# A nanobody against a sulfocyanin-like domain

The target is a sulfocyanin-like C-terminal domain-containing protein from Mesorhizobium: MIWRKDGGWCHEQYDNWEVERFRCLPEENVMKTISRRAALGLAAAMLMAGSAGAVQAAAIVQISLWDKGASAEMPMGLAYAAPGIDFSKATMGIKASPGTVKAGEVTFNVKNDSKDTVHEMIVMYLADPGKPLPYVEAENRVDEDKAGDKGEVSELDPGKSGTLTVELKAGKYLLICNVPGHYGAGMWAEFTVDP

The starting binder is a 117-residue nanobody: QLQLVESGGGLVQAGGSLRLSCTASGSTNPMGWFRQGPGKEREFVAYISWSGDNTYYADSVKGRFTISRDNAKNTLYLQMNSLKSEDTAVYYCAAFSFESLYWVLVWGKGTRVTVSS

Computed backbone of the complex, before any changes:
């Protein structure tokens, strides 16, 4: 059945069912799956310029990317700032040790403690703490271009590790996994950088 | 490869009800409903975990729509009550399926819902 609103076509696929080799109507399903792999190799390393006459020690943060296994349920409604979050439902997450450091150079030592699932860690600056990050619902992930990405450890296979060193100003940050579905499933942690 | 087929869309008067179904060709873990209105981006509607114990709804449909599933039939449902003109959209079934170290998001072809005033 064909119907129209606002001059657009809303139906075509509904009746033209034979097309596109049984692909989902939105091509984004395939691209989102593949775009995770295309994001591999985005290792952001920021160099700090040291002050003349001073050596600044880097803060070291240990990061565990964890989950309860691929057969565990993957909840929704656990995105940062979502109303009524029930974290008892989380089956994946990020643990930072410590959760607060001083401003300056920060080194994140990131380990994917999962036995079966790819995870990543992206450092997001929170311009508006307490407000949701910009989100692309069709991709089921945070819009990294709009969200204040300050660096990442790209997708790590189970058991693998990576390191990120970045300069961070004082403020509130969010550490996230942006593999589709994971941020909405609660795979994020608040991170504080003190003056 | 997992396939999802929606049915149950149609034309309905404002205030009316429809029930959408989505049959999966195999086992899934979480499933959900999304929709795309004319000239709009696709938006989240409702989500349900495999067990059915965890559900989540977009604010715009909370209290009016109910998501459920029958795992013996590999079928997802959306009961839509108190329909409004702004509910007019193509409704898509979605599921996460675990493949090769990733949760892969799979979409159905969509079923059209038109709510007339």
């Amino acid at each position: 059945m064909i119907w129209r609103k606002d001059g657009g076509w809303c139906h075509e696929q509904y009746d033209n069912w034979e097309v596109e080799r049984f692909r989902c109507l939105p091509e984004e399903n395939v691209m989102k799956t593949i775009s995770r792999r295309a994001a591999l190799g985005l290792a952001a390393a920021m160099l700090m310029a040291g002050s003349a006459g001073a050596v600044q020690a880097a803060a070291i943060v240990q990061i565990s990317l964890w989950d309860k296994g691929a057969s565990a349920e993957m909840p929704m409604g656990l995105a940062y700032a979502a109303p009524g979050i029930d974290f008892s439902k989380a089956t994946m997450g990020i643990k930072a040790s410590p959760g607060t450091v001083k401003a300056g150079e920060v080194t994140f030592n990131v380990k994917n403690d999962s036995k079966d699932t790819v995870h990543e860690m992206i450092v997001m600056y929170l311009a508006d703490p307490g407000k949701p990050l910009p989100y692309v619902e069709a991709e089921n992930r945070v819009d990294e271009d709009k969200a204040g990405d300050k660096g990442e450890v790209s997708e790590l296979d189970p058991g693998k590790s990576g390191t990120l060193t970045v300069e961070l100003k004082a403020g509130k940050y969010l550490l996230i996994c942006n593999v589709p579905g994971h941020y909405g499933a609660g795979m994020w942690a608040e991170f504080t950088v003190d003056p | 490869q997992l396939q999802l087929v929606e049915s149950g869309g149609g034309l309905v008067q404002a205030g009316g009800s429809l029930r959408l179904s989505c049959t999966a060709s195999g086992s899934t873990n979480p499933m959900g409903w999304f929709r795309q209105g004319p000239g709009k981006e696709r938006e989240f509607v409702a989500y349900i975990s495999w067990s059915g114990d965890n559900t989540y709804y977009a604010d715009s449909v909370k209290g009016r729509f109910t998501i459920s599933r029958d795992n013996a039939k590999n079928t997802l449902y959306l009961q839509m009550n108190s329909l409004k003109s702004e509910d007019t959209a193509v409704y898509y079934c979605a599921a996460f399926s675990f493949e090769s170290l990733y949760w892969v998001l799979v979409w159905g072809k969509g079923t059209r819902v038109t709510v007339s005033s």

The site is mostly loops, including the target's Ala70 to Gly77, Asp116 to Val118 and Glu155 to Pro158, while its Lys89, Glu137 and Ala138 sit in helices. Numbering runs sequentially along each chain, without an antibody scheme. All structures here are computed, and each effect on binding is judged from a model's assessment of the interface rather than measured. Each mutant is compared with the parent sequence, meaning the best design at that point.

## The CDR3 leucines

The first mutant has glutamine in place of the binder's Leu105, which only grazes target Ala138 and Asn140. Relative to the parent sequence, this makes a far poorer predicted binder. The model cannot place it with confidence. Such light contacts do not explain the loss, though the leucine may support the loop's fold.

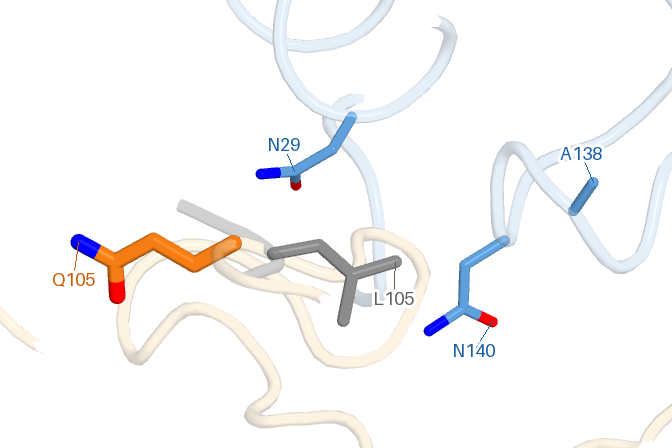
Glutamine (orange) in place of Leu105 (gray), overlaid on the parent pose, with target Ala138 and Asn140 in blue. The close-ups each come from a single predicted structure, whose polar contacts are dashed; a bond that most other predictions lack is treated as absent in the text.

Next comes phenylalanine in place of Leu101, which lies against target Asp116, Val118 and Pro158 and pairs its backbone with that of Val118. So edited, the nanobody is expected to bind less strongly. No reliable pose emerges; a rigid ring may fit poorly where the two backbones meet.

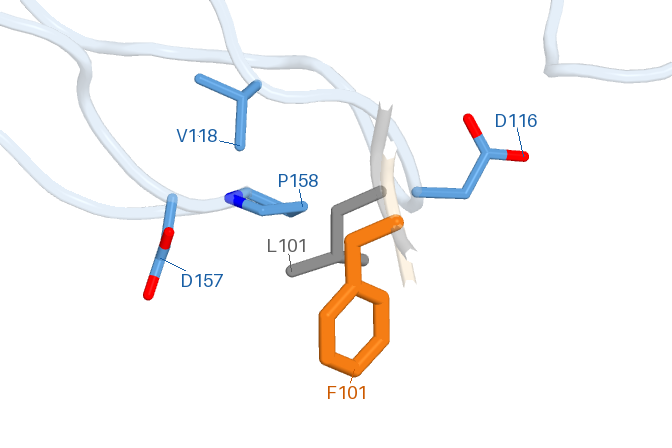
Phenylalanine in place of Leu101, overlaid on the parent pose beside target Asp116, Val118 and Pro158.

## CDR2 and the target's Glu73

The binder's Ser49 hydrogen-bonds to target Glu73. Introducing lysine in its place is predicted to lower binding sharply. The complex is left uncertain, and I suspect that lysine is too long for this spot despite its complementary charge.

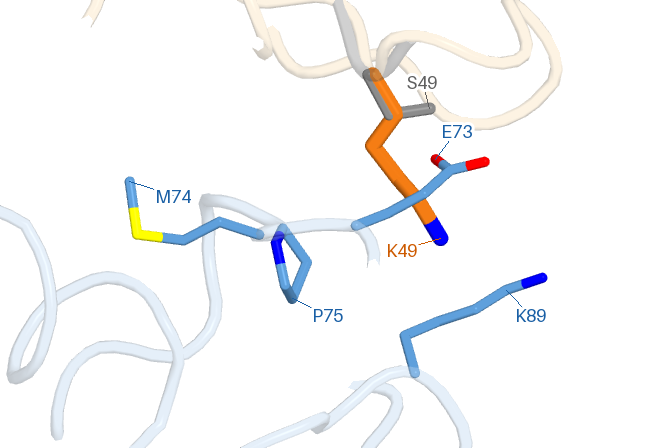
Lysine in place of Ser49, overlaid on the parent pose beside target Glu73, Met74 and Pro75.

Next door, arginine goes in place of Trp50, which only brushes target Glu73. Per the model, this probably boosts affinity, and the mutant becomes the parent sequence. The pose shifts: Arg50 hydrogen-bonds to the backbone of target Ser71 and, through its own backbone, to Glu73. Binder Asn29 gains a bond to the target's Met74 backbone, while Ser49 releases target Glu73 and Leu101 leaves target Asp116. A flexible, positive hydrogen-bond donor plausibly suits this acidic loop better than an indole.

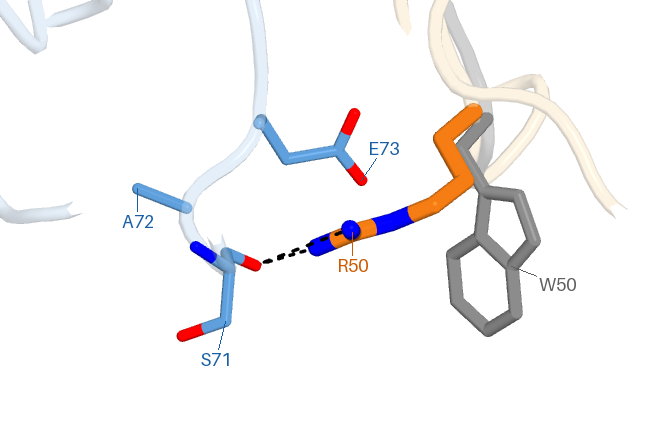
Arginine in place of Trp50, with the old binder overlaid on the new pose, beside target Ser71, Ala72 and Glu73.

## Around the target's methionines and Lys89

Threonine in place of Trp103 changes a binder residue that rests on target Ala70, Met74 and His182. The modelled interaction suffers badly, and no dependable pose is found. A small polar side chain presumably cannot fill the space the indole occupied.

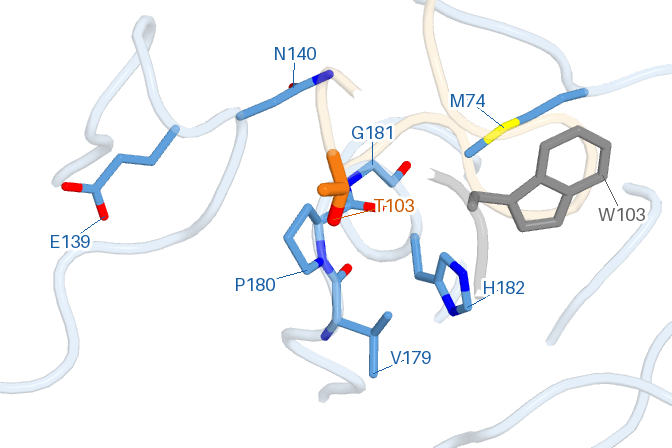
Threonine in place of Trp103, overlaid on the parent pose beside target Met74, Asn140 and His182.

A double mutant has glycine in place of Tyr47 and methionine in place of Leu101. In the parent, Tyr47 touches target Met76 and hydrogen-bonds to Asn140, while Leu101 holds target Val118 and Pro158. With both mutations, the binder is predicted to outperform the parent sequence, and both are carried forward.

Gly47 hardly reaches target Met76. Met101 keeps the leucine's contacts, backbone bond included, and adds target Asp157. Binder Asn29 settles against target Glu73 and Met74, and binder Arg50 against Glu73. Methionine's reach or the room left by the tyrosine could be responsible, but the two cannot be separated.

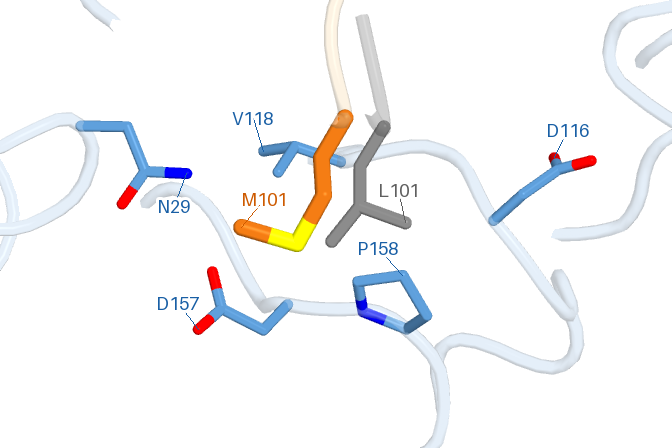
Methionine in place of Leu101, with the old binder overlaid on the new pose, beside target Val118, Asp157 and Pro158.

The binder's Asn54 hydrogen-bonds to target Lys89. Glutamine in its place makes a roughly equivalent binder in the prediction, so the parent stays. The pose shifts, Gln54 only skims the lysine, and binder Asp53 approaches the like-charged target Glu73. The neutral hydrogen bond seems to be worth little.

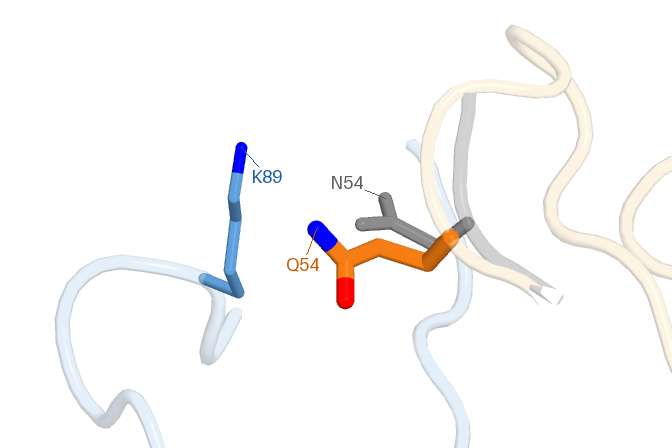
Glutamine in place of Asn54, beside target Lys89.

## The middle of CDR3

Here arginine in place of Met101 accompanies tyrosine in place of Trp103. The methionine contacts target Val118, Asp157 and Pro158, and the tryptophan covers target Ala70 and Met74. This mutant is expected to bind much less strongly. It has no trustworthy pose, and either mutation could have disturbed the nonpolar packing.

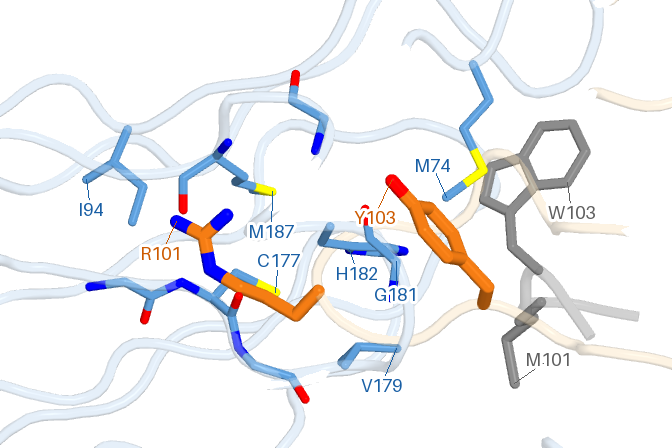
Arginine in place of Met101 and tyrosine in place of Trp103, overlaid on the parent pose with target Met74, Val179 and His182.

Isoleucine in place of Glu99 removes a binder charge that scarcely meets target Arg4. Per the model, this probably leaves affinity about the same, and the glutamate is retained. The pose shifts and Ile99 finds no lasting partner, suggesting a peripheral position.

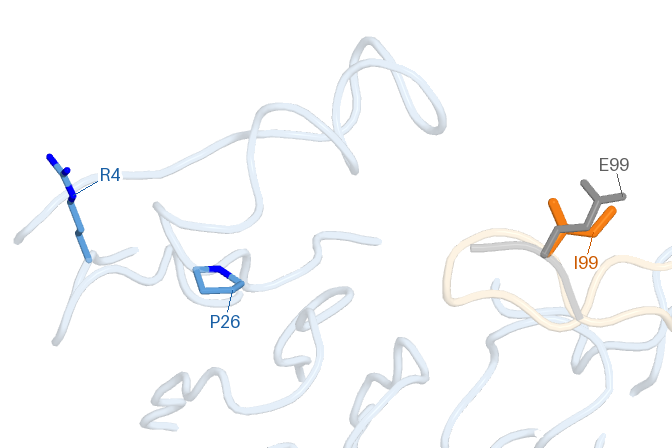
Isoleucine in place of Glu99, with target Arg4 and Pro26.

## Position 54 and the CDR3 aromatics

Aspartate in place of Asn54 puts a charge on the residue that hydrogen-bonds to target Lys89. The computed interaction benefits, and this becomes the parent sequence. Asp54 forms a salt bridge with the lysine, and binder Arg50 gains one with target Glu73. Since glutamine made little difference, the likely advantage is negative charge on a side chain of unchanged size.

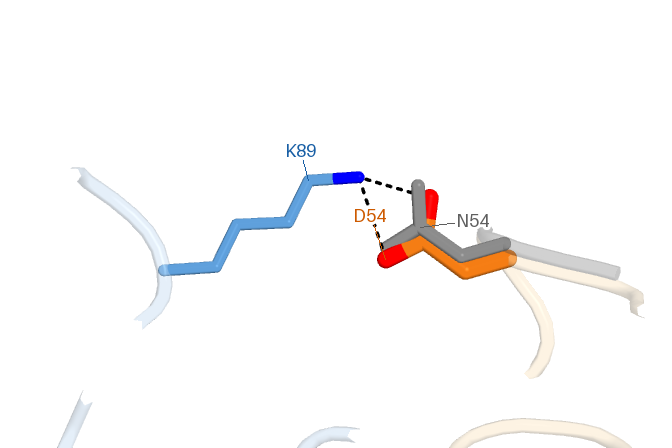
Aspartate in place of Asn54, beside target Lys89.

Tyrosine in place of Phe96 adds a hydroxyl to a binder ring nestled among target Met74, Asn140, Pro180 and Gly181. The mutant underperforms the parent sequence in the model. In a shifted pose, Tyr96 keeps Met74 and hydrogen-bonds to Asn140 but loses Pro180 and Gly181, and binder Phe44 stops packing against target Glu137. Accommodating the hydroxyl appears to cost more than its bond returns.

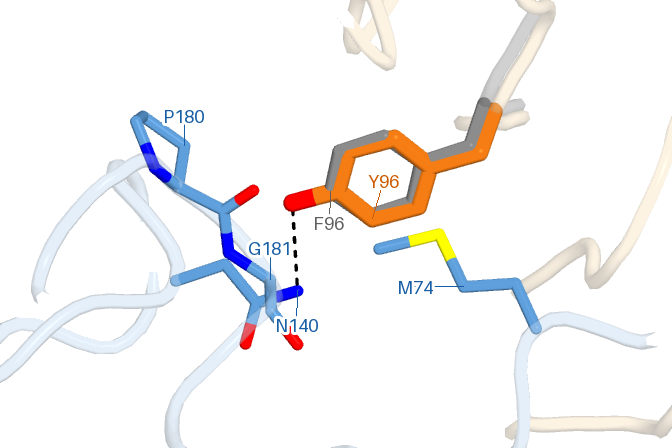
Tyrosine in place of Phe96, among target Met74, Asn140, Pro180 and Gly181.

The binder's Tyr102 lies across target Val118 and Glu155, hydrogen-bonding to the latter. Introducing lysine in its place is predicted to lower binding. Lys102 makes a salt bridge with Glu155 but gives up the ring's packing. Binder Ser51 gains hydrogen bonds to target Glu73, while Arg50 loses its salt bridge and Met101 leaves target Asp157. Charge pairing apparently cannot replace the aromatic surface.

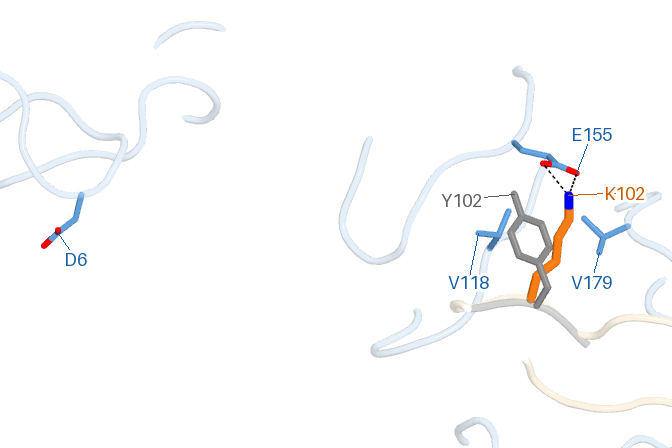
Lysine in place of Tyr102, with target Val118, Glu155 and Val179.

Tyrosine in place of Asp54 changes the binder's salt-bridge partner for target Lys89. Relative to the parent sequence, this makes a poorer predicted binder. The ring leans on the lysine, while binder Phe44 and Tyr102 lose packing against target Glu137 and Glu155, respectively. This again suggests that charge is what counts at position 54.

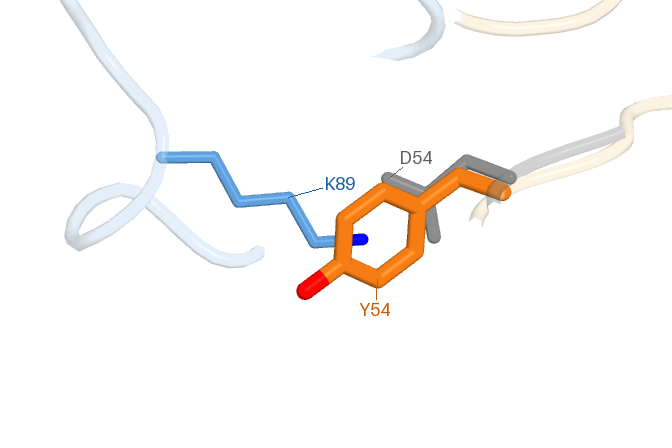
Tyrosine in place of Asp54, beside target Lys89.

Another mutant combines arginine in place of Tyr102 with tyrosine in place of Trp103. The old rings cover target Val118 and Glu155, and Ala70 and Met74, respectively. So edited, the nanobody is expected to bind far less strongly. The pose moves, with Arg102 forming a salt bridge to Glu155, and Tyr103 touching Met74 and hydrogen-bonding to the Ala70 backbone. Target Glu73 gains bonds from binder Ser51 but loses the Arg50 salt bridge and its contact with binder Asn29. The new polar contacts seem not to repay the lost packing, though neither mutation can be blamed alone.

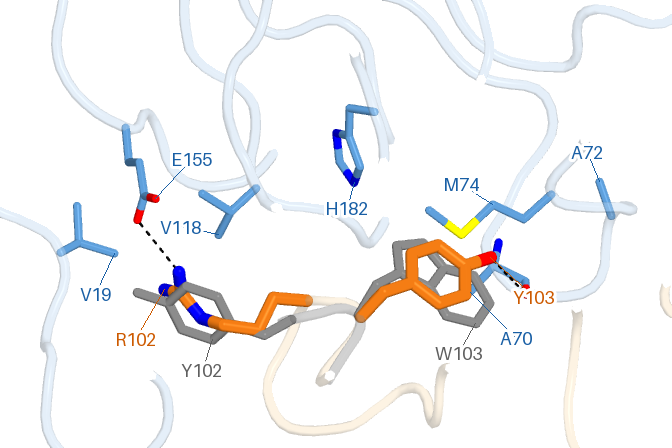
Arginine in place of Tyr102 and tyrosine in place of Trp103, with the old binder overlaid on the new pose, beside target Ala70, Met74, Val118 and Glu155.

Asparagines then go in place of both Met101 and Tyr102, which together cover target Val118, Glu155, Asp157 and Pro158. Per the model, the pair probably lowers affinity. Asn101 keeps the backbone pairing with Val118, touches target Asp116 and Pro158, and hydrogen-bonds to the Asp116 backbone. Asn102 merely grazes target Val179. Uncovering Val118 is a plausible cost, and both mutations share in it.

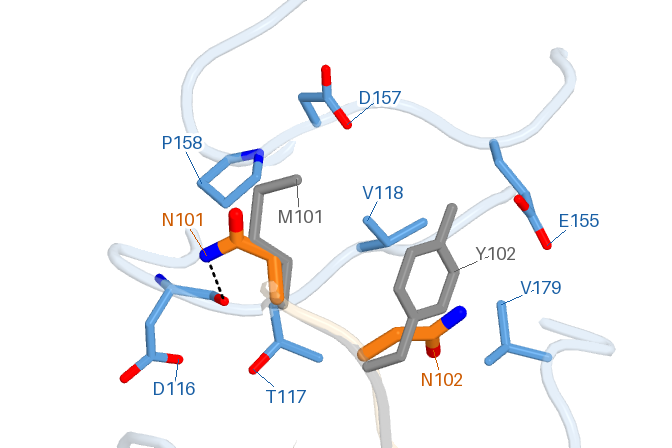
Asparagines in place of Met101 and Tyr102, with target Asp116, Val118, Glu155 and Pro158.

## CDR1 and CDR3 at the target's Met74

Isoleucine goes in place of the binder's Asn29, which hydrogen-bonds to the backbone of target Ala72 and Met74 and lies against Glu73 and Met74. The predicted interaction suffers greatly. Ile29 makes no stable contact, and packing rearranges elsewhere, with binder Phe44 taking over from Pro30 on target Met76. The likely cause is that a hydrocarbon side chain cannot satisfy the target's exposed backbone.

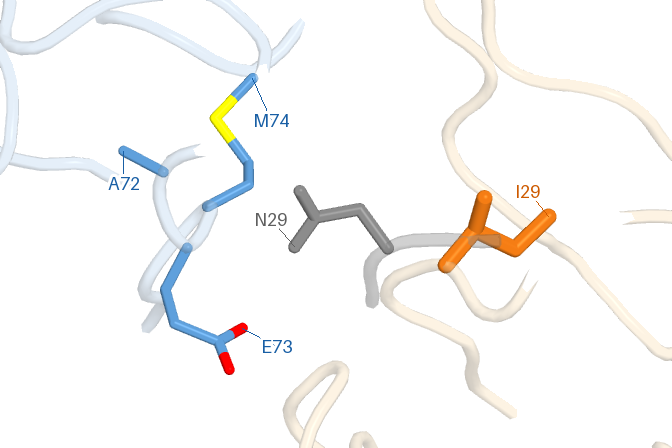
Isoleucine in place of binder Asn29, beside target Ala72, Glu73 and Met74.

Phenylalanine in place of Trp103 offers a different aromatic ring where the indole meets target Ala70 and Met74. In the prediction, this mutant falls far short of the parent sequence and cannot be confidently docked. Taken with threonine, it suggests that the indole's size and shape matter beyond aromatic character.

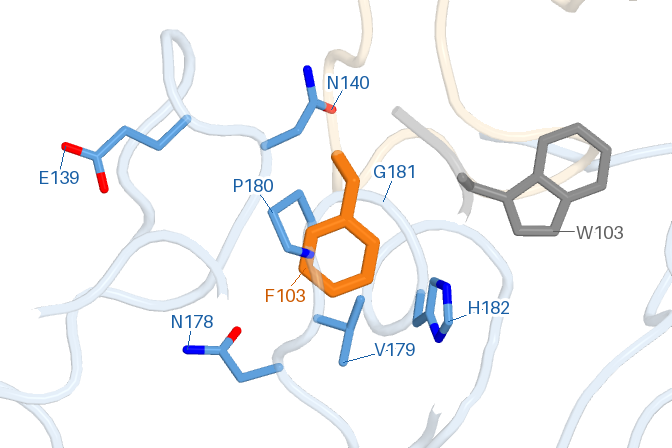
Phenylalanine in place of Trp103, overlaid on the parent pose beside target Asn140, Pro180 and His182.

## The whole interface

The best design of the series carries Gly47, Arg50, Asp54 and Met101, and its confidently predicted interface ranks far above the start: QLQLVESGGGLVQAGGSLRLSCTASGSTNPMGWFRQGPGKEREFVAGISRSGDDTYYADSVKGRFTISRDNAKNTLYLQMNSLKSEDTAVYYCAAFSFESMYWVLVWGKGTRVTVSS

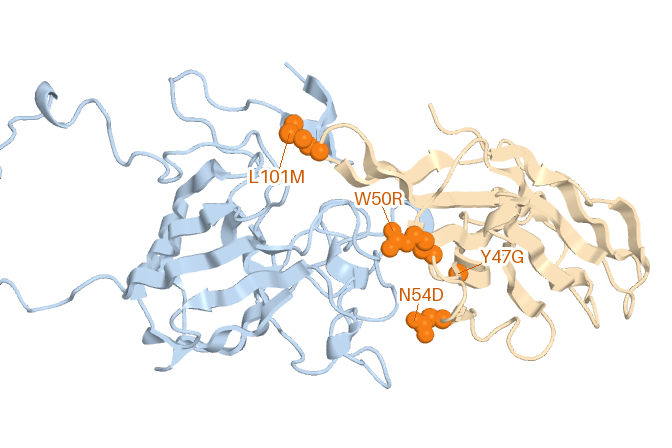
The final complex, with the target pale blue, the binder pale orange and the side chains that differ from the start as orange spheres.

The predictions favor a largely aromatic CDR3, with Phe96 and especially Trp103 against target Met74, and Tyr102 across target Val118 and Glu155. At binder position 101 they favor a flexible nonpolar residue whose backbone pairs with target Val118, although methionine's gain is seen only together with Gly47. Leu105 is worth keeping despite its light contact. Binder Phe34, Arg42, Phe44 and Trp107 meet the target's helical Glu137 and Ala138, but their preferences are untested.

From the other loops, the predictions favor well-matched polar groups: binder Asn29 for the target backbone at Ala72 and Met74, Arg50 for target Ser71 and Glu73, and Asp54 for target Lys89. They argue against shrinking Trp103, adding a hydroxyl to Phe96, putting a ring at 101 or making position 29 nonpolar. They also disfavor lysine at 49 or 102, even though a target carboxylate lies beside each.